Tuning a nanobody against a Spo0A C-terminal domain

A tryptophan sits in a loop between a glycine and a glutamate, giving a binder an aromatic ring, open backbone and a negative charge side by side. The loop and its neighboring helices belong to our target, a sporulation initiation factor Spo0A C-terminal domain-containing protein from a Clostridiaceae bacterium.

The target sequence: METRNREGLILIYACEFGLSLYKGTKYIRLILKHYMENGDFESAAGCKRAVSAAAKEAGIDTGNLKRGVLYSLRKNWAYGSAAAWKHYTGWEGAELPDKDAAIRLLCENYPAFEEKYTNGARIPSPWG

The starting nanobody: QVQLVESGGGLVQPGGSLRLSCVASGFTLSQSQVNWFRQAPGKEREFVAGVYRSSTPGYYADSVKGRFTVSRDDAKNTVYLQMNSLKPEDTGVYYCKRYDRDSSEYLWGQGTQVTVSS

Modelled complex:
């Protein structure tokens, strides 16, 4: 199965937010990897533990990890990722969410993305 | 029949407080992501705040951060918006909207009027 496919699905998910070529993509991929490994999808603690584990794996503190993610997200917001945010996370604010909200929204909405893709469903593009 | 019903709106002076309720019937709100929106006369509807699928704290538009707090009470099948330090620019009809990423369906409430005026 399945872990090979998860890494690819995480990359596809990150690419929907325009993150394929940015340093924040590395960090968000680590966060989502650890989020899926800890399996705590129904509490705020799951995302927090995933951030801590991702920072440890990357060899940096959680503040630097979050700043790297925010920088990449901010760059892509200006280029039209708002539609992806609405489509995949339900965020409908006019501006990028703050870094903690952004990371938590990405984490909490990723399992449904993976489930739809794994069940053979075509994942709709928010751009058409 | 499923629905969301907002209540708790009213007229309040600047600096005052109101608590809005969004009550679900016909389905369970637990584990649902719920957003609050508002619409002033002649303006487009805008996002205000939302409740994560898991629990609090919520997420907020910059214009209300620090003044508004979302919460939920699953036993009452209700999401709340606590609005403090209200300003005239907070005037509008407030709506709750259930986001369901597992289906393509959104569910809107009917709205409750909030007026902040001296």
């Amino acid at each position: 199965m399945e872990t090979r496919n998860r890494e690819g699905l995480i990359l596809i998910y990150a690419c929907e937010f325009g993150l394929s070529l940015y340093k924040g993509t590395k960090y968000i991929r680590l966060i989502l990897k650890h989020y899926m490994e800890n399996g705590d999808f129904e509490s705020a603690a799951g995302c927090k533990r995933a951030v801590s584990a991702a920072a440890k794996e990357a060899g940096i503190d959680t503040g630097n990890l979050k700043r790297g993610v925010l920088y990449s997200l901010r760059k892509n917001w200006a280029y039209g990722s708002a539609a992806a945010w609405k489509h995949y996370t339900g965020w409908e604010g006019a501006e990028l969410p703050d870094k903690d909200a952004a990371i938590r929204l990405l984490c909490e909405n990723y399992p449904a993305f993976e489930e739809k893709y794994t069940n053979g469903a075509r994942i709709p593009s928010p751009w058409g | 029949q499923v629905q969301l019903v907002e209540s708790g709106g009213g007229l309040v002076q600047p600096g005052g407080s109101l608590r809005l309720s969004c009550v679900a019937s016909g389905f369970t709100l637990s584990q649902s992501q719920v957003n609050w929106f508002r619409q002033a006369p002649g303006k487009e509807r805008e996002f205000v705040a939302g409740v994560y699928r898991s629990s609090t704290p919520g997420y907020y538009a910059d214009s209300v951060k620090g003044r508004f707090t979302v919460s939920r009470d699953d036993a009452k099948n209700t999401v709340y918006l606590q609005m403090n330090s209200l300003k005239p620019e907070d005037t509008g009809v407030y709506y709750c909207k259930r986001y369901d990423r597992d289906s393509s369906e959104y569910l809107w409430g009917q709205g409750t009027q909030v007026t902040v005026s001296s």

Residues are numbered sequentially along each chain, without an antibody numbering scheme. Every structure and binding outcome here is computed rather than measured.

At the start, the nanobody's framework residues Phe47 and Phe37 rest against that loop, at target Trp91 and Glu92. CDR2 meets the helix carrying target Arg104 and Glu108, while CDR3 reaches target His87 and Lys116. Each round alters the running best, initially this design, and is compared with it.

Round one makes Gln31Lys in CDR1, and predicted affinity decreases. The glutamine only grazes target Glu42. A lysine might seem a natural partner for that acid, but the variant has no reliable placement on the target, and so slight a contact does not explain why.

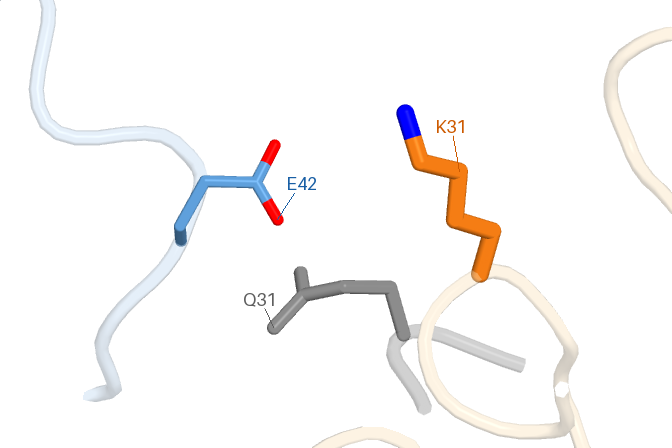
Gln31Lys near target Glu42, overlaid on the earlier pose, with the old side chain gray, the new one orange and target residues blue. The close-ups each come from a single predicted structure, whose polar contacts are dashed; only those that persist from model to model count as bonds in the text.

Round two, Tyr52Leu in CDR2, leaves predicted affinity about level. The tyrosine lies against target Ala101, Arg104, Leu105 and Glu108, whereas leucine merely brushes target Asn109. Binder Arg53 and Ser54 lose some hydrogen bonds while binder Asn35 and Gly58 gain others, perhaps balancing out. Tyrosine stays.

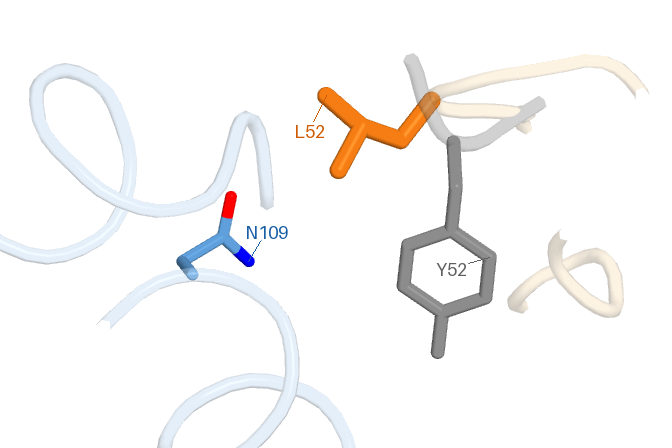
Tyr52Leu near target Asn109, with the old binder overlaid on the new pose.

With Arg53Tyr in round three, predicted affinity is far lower. This CDR2 arginine hydrogen bonds through its backbone to target Glu108, and the variant does not settle into a credible pose. Tyrosine has the same backbone, so the trouble may be its rigid ring or the loss of positive charge beside an acid.

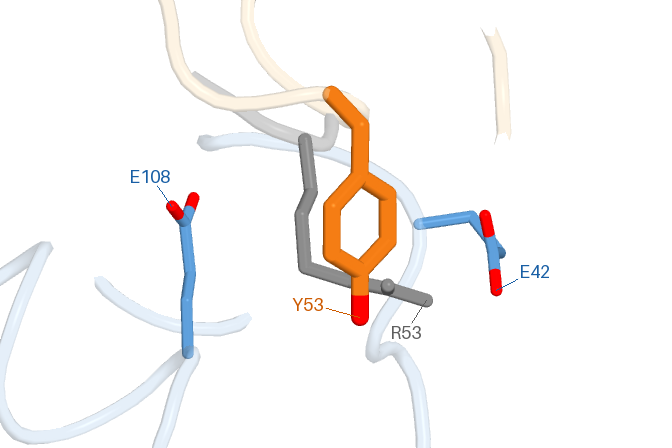
Arg53Tyr with target Glu42 and Glu108.

Round four's Lys97Arg, at the base of CDR3, is computed to be strongly unfavorable. Lysine forms a salt bridge with target Glu92. Arginine keeps the charge, yet the docking becomes uncertain, suggesting that its broader tip fits this spot poorly.

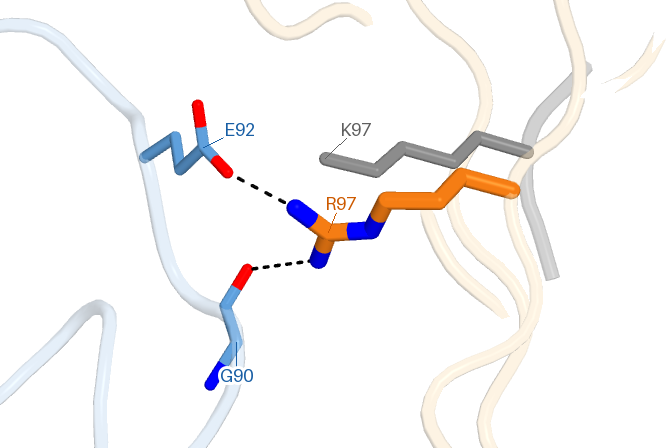
Lys97Arg with target Gly90 and Glu92.

Ser54Gly, in round five, is expected to hurt. This CDR2 serine nestles against target Glu42 and Ser43 and hydrogen bonds to target Arg104 and Glu108. Glycine gives no dependable pose, plausibly because it removes a hydroxyl able to serve both a basic and an acidic partner.

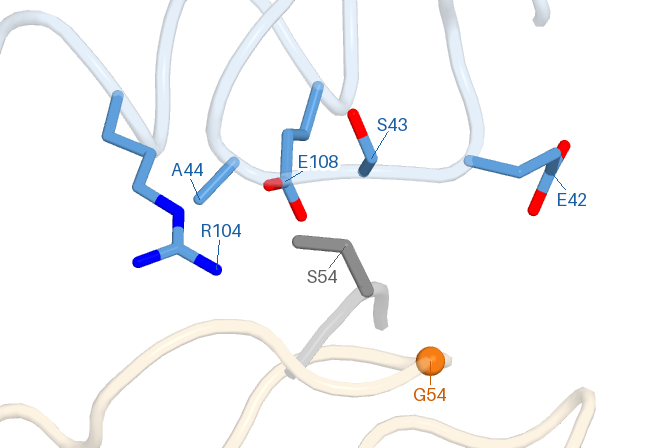
Ser54Gly overlaid on the earlier pose, with target Glu42, Ser43, Ala44, Arg104 and Glu108.

In round six, Pro57Val yields a much poorer predicted binder. The proline hardly reaches target Arg104, so direct contact cannot account for the variant's lack of a clear pose. Its ring may instead hold CDR2 in shape.

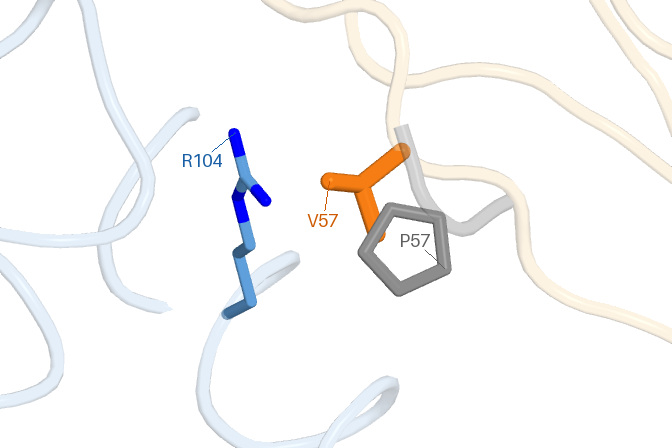
Pro57Val beside target Arg104.

Round seven pairs Gln31Thr/Arg101Trp, and predicted affinity decreases sharply. Before the change, Gln31 skims target Glu42, and Arg101 in CDR3 leans on target Ala112 with a backbone hydrogen bond to target Lys116. The variant cannot be placed with confidence, and this round alone cannot say which change is responsible.

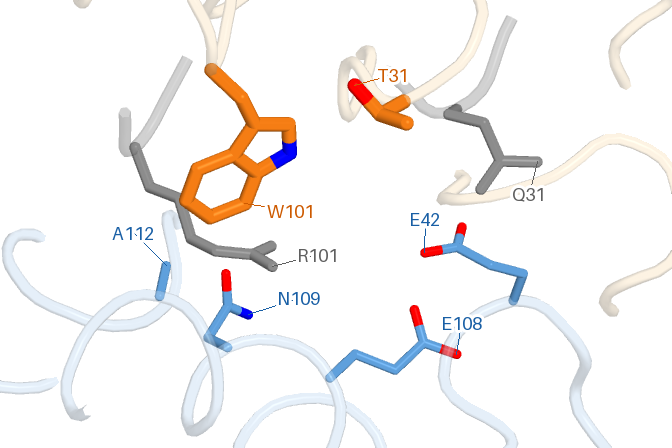
Gln31Thr/Arg101Trp overlaid on the earlier pose, with target Glu42, Glu108, Asn109 and Ala112.

Round eight tries Arg53Lys, which is computed to be unfavorable. The positive charge remains near target Glu108, but the pose is no longer trustworthy. Charge alone seems insufficient here; arginine's reach or its flat hydrogen-bonding tip may matter too.

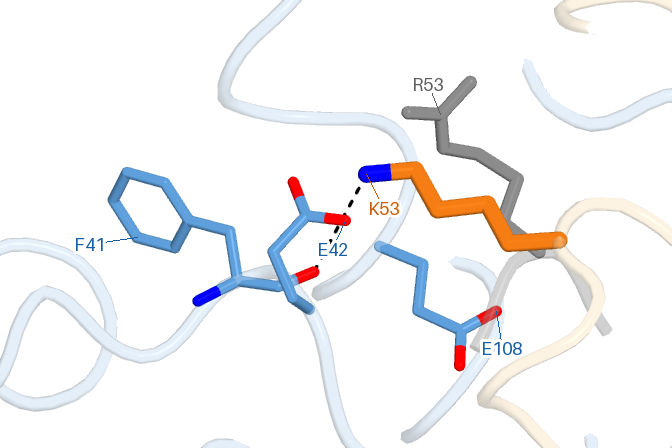
Arg53Lys with target Phe41, Glu42 and Glu108.

Round nine takes Arg101Trp alone, and predicted affinity increases. Where arginine packs only against target Ala112, tryptophan spreads across target Tyr88, Ala112, Phe113, Lys116, Tyr117 and Pro124. Binder Tyr99 also gains a hydrogen bond to the backbone of target Tyr88. A broad ring probably suits this aromatic patch better than a charged chain does. Trp101 joins the running best, and the result points to Thr31, alone or in combination, as the problem in round seven.

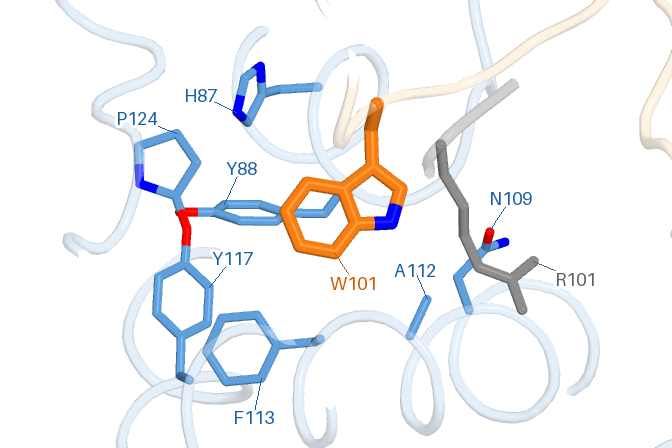
Arg101Trp with target His87, Tyr88, Asn109, Ala112, Phe113, Tyr117 and Pro124.

Gln33Phe/Lys97His, in round ten, is expected to hurt badly. Gln33 in CDR1 hydrogen bonds to target Asn109 and the backbone of target Thr89, and Lys97 pairs with target Glu92. Phenylalanine cannot make those bonds, and histidine is shorter than lysine and mostly neutral. Either could explain why no convincing complex emerges.

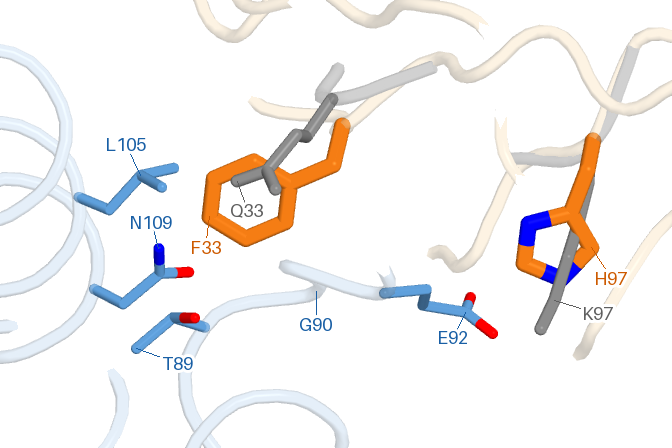
Gln33Phe/Lys97His overlaid on the earlier pose, with target Thr89, Gly90, Glu92, Leu105 and Asn109.

Round eleven makes Tyr99Trp in CDR3, and predicted affinity is much lower. Tyrosine hydrogen bonds to the backbone of target His87, Tyr88 and Thr89 while lying against target Thr89 and Gly90. Tryptophan leaves the pose in doubt, likely because it lacks the hydroxyl and needs more room.

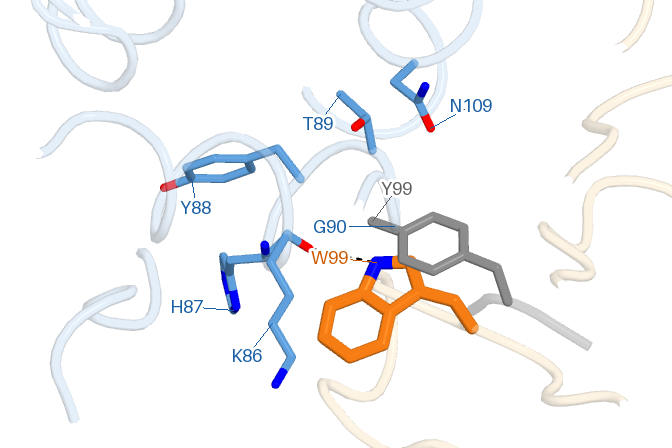
Tyr99Trp with target Lys86, His87, Tyr88, Thr89, Gly90 and Asn109.

Round twelve combines Tyr52Met/Asp102Pro and gives a better predicted binder. Methionine covers the same target residues as tyrosine: Ala101, Arg104, Leu105 and Glu108. In CDR3, proline keeps aspartate's backbone hydrogen bond to target Lys116, and binder Pro57 gains one to target Arg104. Methionine may mold to the helix, or proline may steady its loop, but their effects cannot be separated. Both are carried forward.

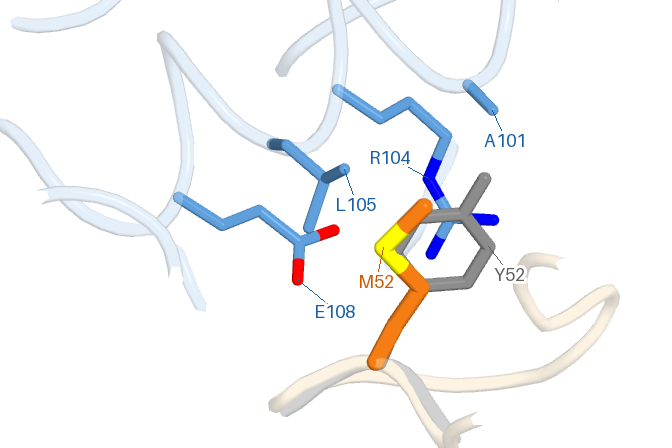
Tyr52Met with target Ala101, Arg104, Leu105 and Glu108.

Predicted affinity decreases steeply with Ser55Asp in round thirteen. This CDR2 serine hydrogen bonds through its backbone to target Arg104, and the aspartate variant has no well-defined pose. An added negative charge may be unwelcome near target Glu42 and Glu108.

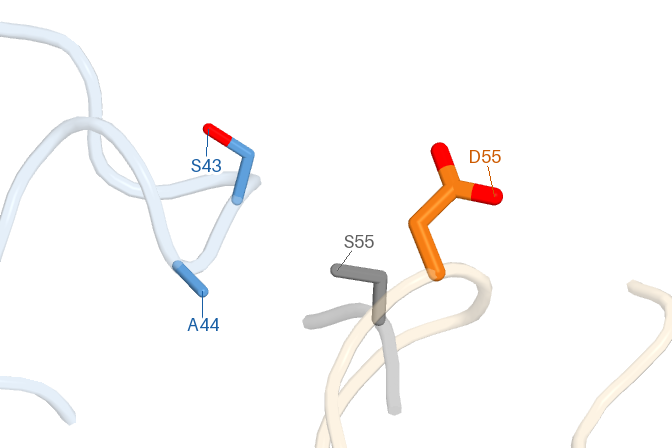
Ser55Asp with target Ser43 and Ala44.

Round fourteen, Ser54Asp/Pro102Leu, produces a poorer predicted binder. Asp54 bonds to the backbone of target Ser43, but gives up serine's bonds to target Arg104 and Glu108 and sits close to the like charge of Glu108. Leu102 trades proline's backbone bond for packing on target Ala112, Glu115 and Lys116. Binder Thr56 gains contacts as Met52, Ser55 and Trp101 lose some. Repulsion is a plausible cause, though neither change is tested alone.

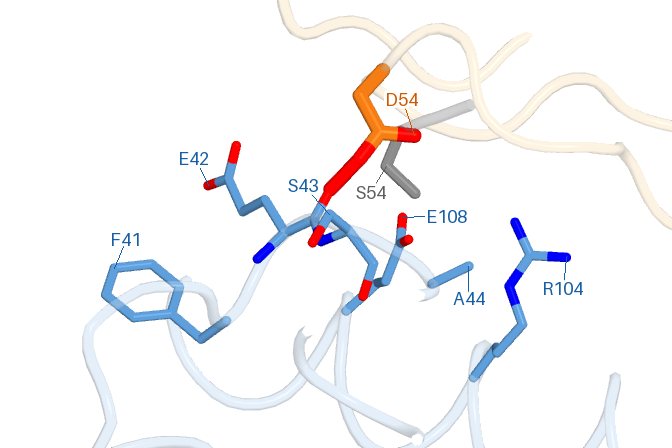
Ser54Asp with target Phe41, Glu42, Ser43, Ala44, Arg104 and Glu108.

In round fifteen, Arg53Asn/Trp101Phe is computed to be highly unfavorable. In the running best, Arg53 lies along target Glu108 and hydrogen bonds to target Asn109, while Trp101 covers the aromatic patch and bonds to the backbone of target Tyr88. Asparagine is shorter and uncharged, and phenylalanine is smaller with no ring NH. Either loss might underlie the unresolved pose.

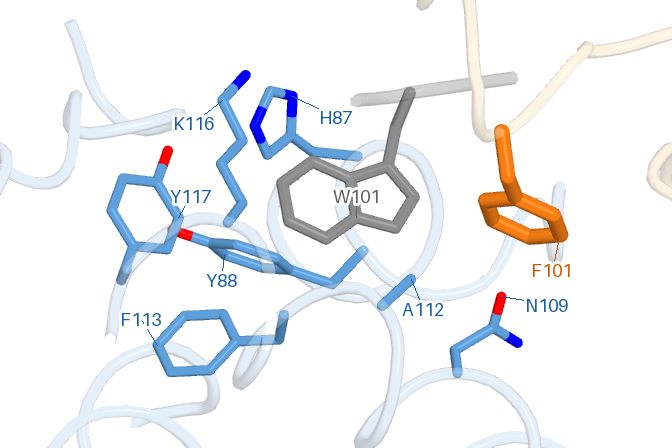
Trp101Phe overlaid on the earlier pose, with target His87, Tyr88, Asn109, Ala112, Phe113, Lys116 and Tyr117.

Thr56Gly in round sixteen is expected to help. This CDR2 threonine only skims target Ala44 and Arg104, and glycine just grazes Arg104. Next door, however, binder Ser55 gains hydrogen bonds to the backbone of target Glu42 and Ala44, although Trp101 loses its bond to target Tyr88. Glycine probably lets the loop turn closer to the target. It enters the running best.

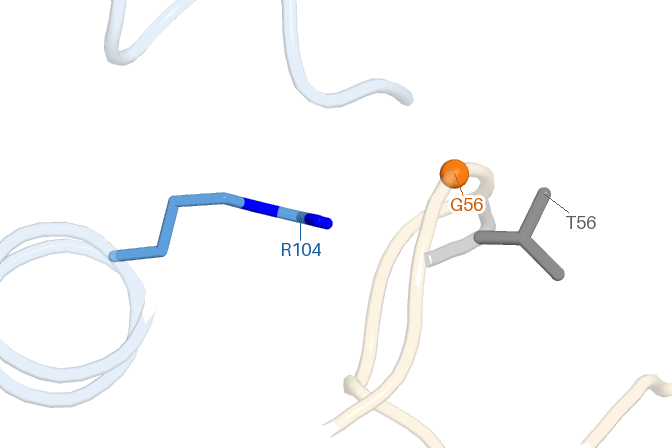
Thr56Gly beside target Arg104.

With Arg53Lys/Ser55Asp in round seventeen, predicted affinity is lower. Lys53 keeps the hydrogen bonds to target Glu108 and Asn109 but no longer packs against Glu108. Asp55 retains the backbone bond to target Arg104 and loses those to target Glu42 and Ala44, and binder Phe47 slips off target Gly93. Each change was also unfavorable alone in an earlier design, so both may contribute.

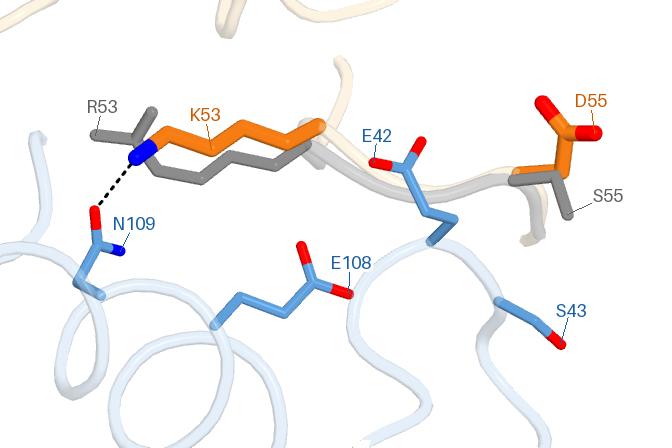
Arg53Lys/Ser55Asp with target Glu42, Ser43, Glu108 and Asn109.

The best design overall comes from round sixteen and carries Tyr52Met/Thr56Gly/Arg101Trp/Asp102Pro. It is a far better predicted binder than the start, with a confidently modelled interface.

Its sequence: QVQLVESGGGLVQPGGSLRLSCVASGFTLSQSQVNWFRQAPGKEREFVAGVMRSSGPGYYADSVKGRFTVSRDDAKNTVYLQMNSLKPEDTGVYYCKRYDWPSSEYLWGQGTQVTVSS

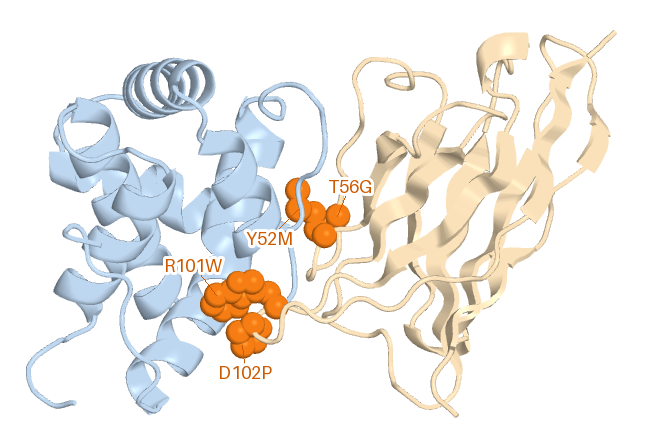
The whole final complex, with the target pale blue, the binder pale orange and side chains that differ from the start as orange spheres.

For this target, the predictions favor a large aromatic at binder position 101, with tryptophan covering target Tyr88, Phe113 and Tyr117. Along the target stretch from His87 to Glu92, they favor precise polar partners: binder Tyr99 and Gln33 for the backbone, and Lys97 for the acid. Binder Phe37, Phe47 and Tyr59 pack around target Trp91 and Glu92, while Asn35 bonds to target Gly90 and Lys65 pairs with target Asp98, though none of these binder positions is varied.

Around target Arg104 and Glu108, the predictions favor arginine at binder position 53, small hydroxyl-bearing serines at 54 and 55, and glycine then proline at 56 and 57. Methionine at 52 and proline at 102 are supported only as a pair. They argue against acids at 54 or 55, bulkier residues at 97 or 99, and replacing binder Gln31 or Pro57 simply because they touch little. Even swaps that preserve charge, at 53 and 97, lower predicted affinity.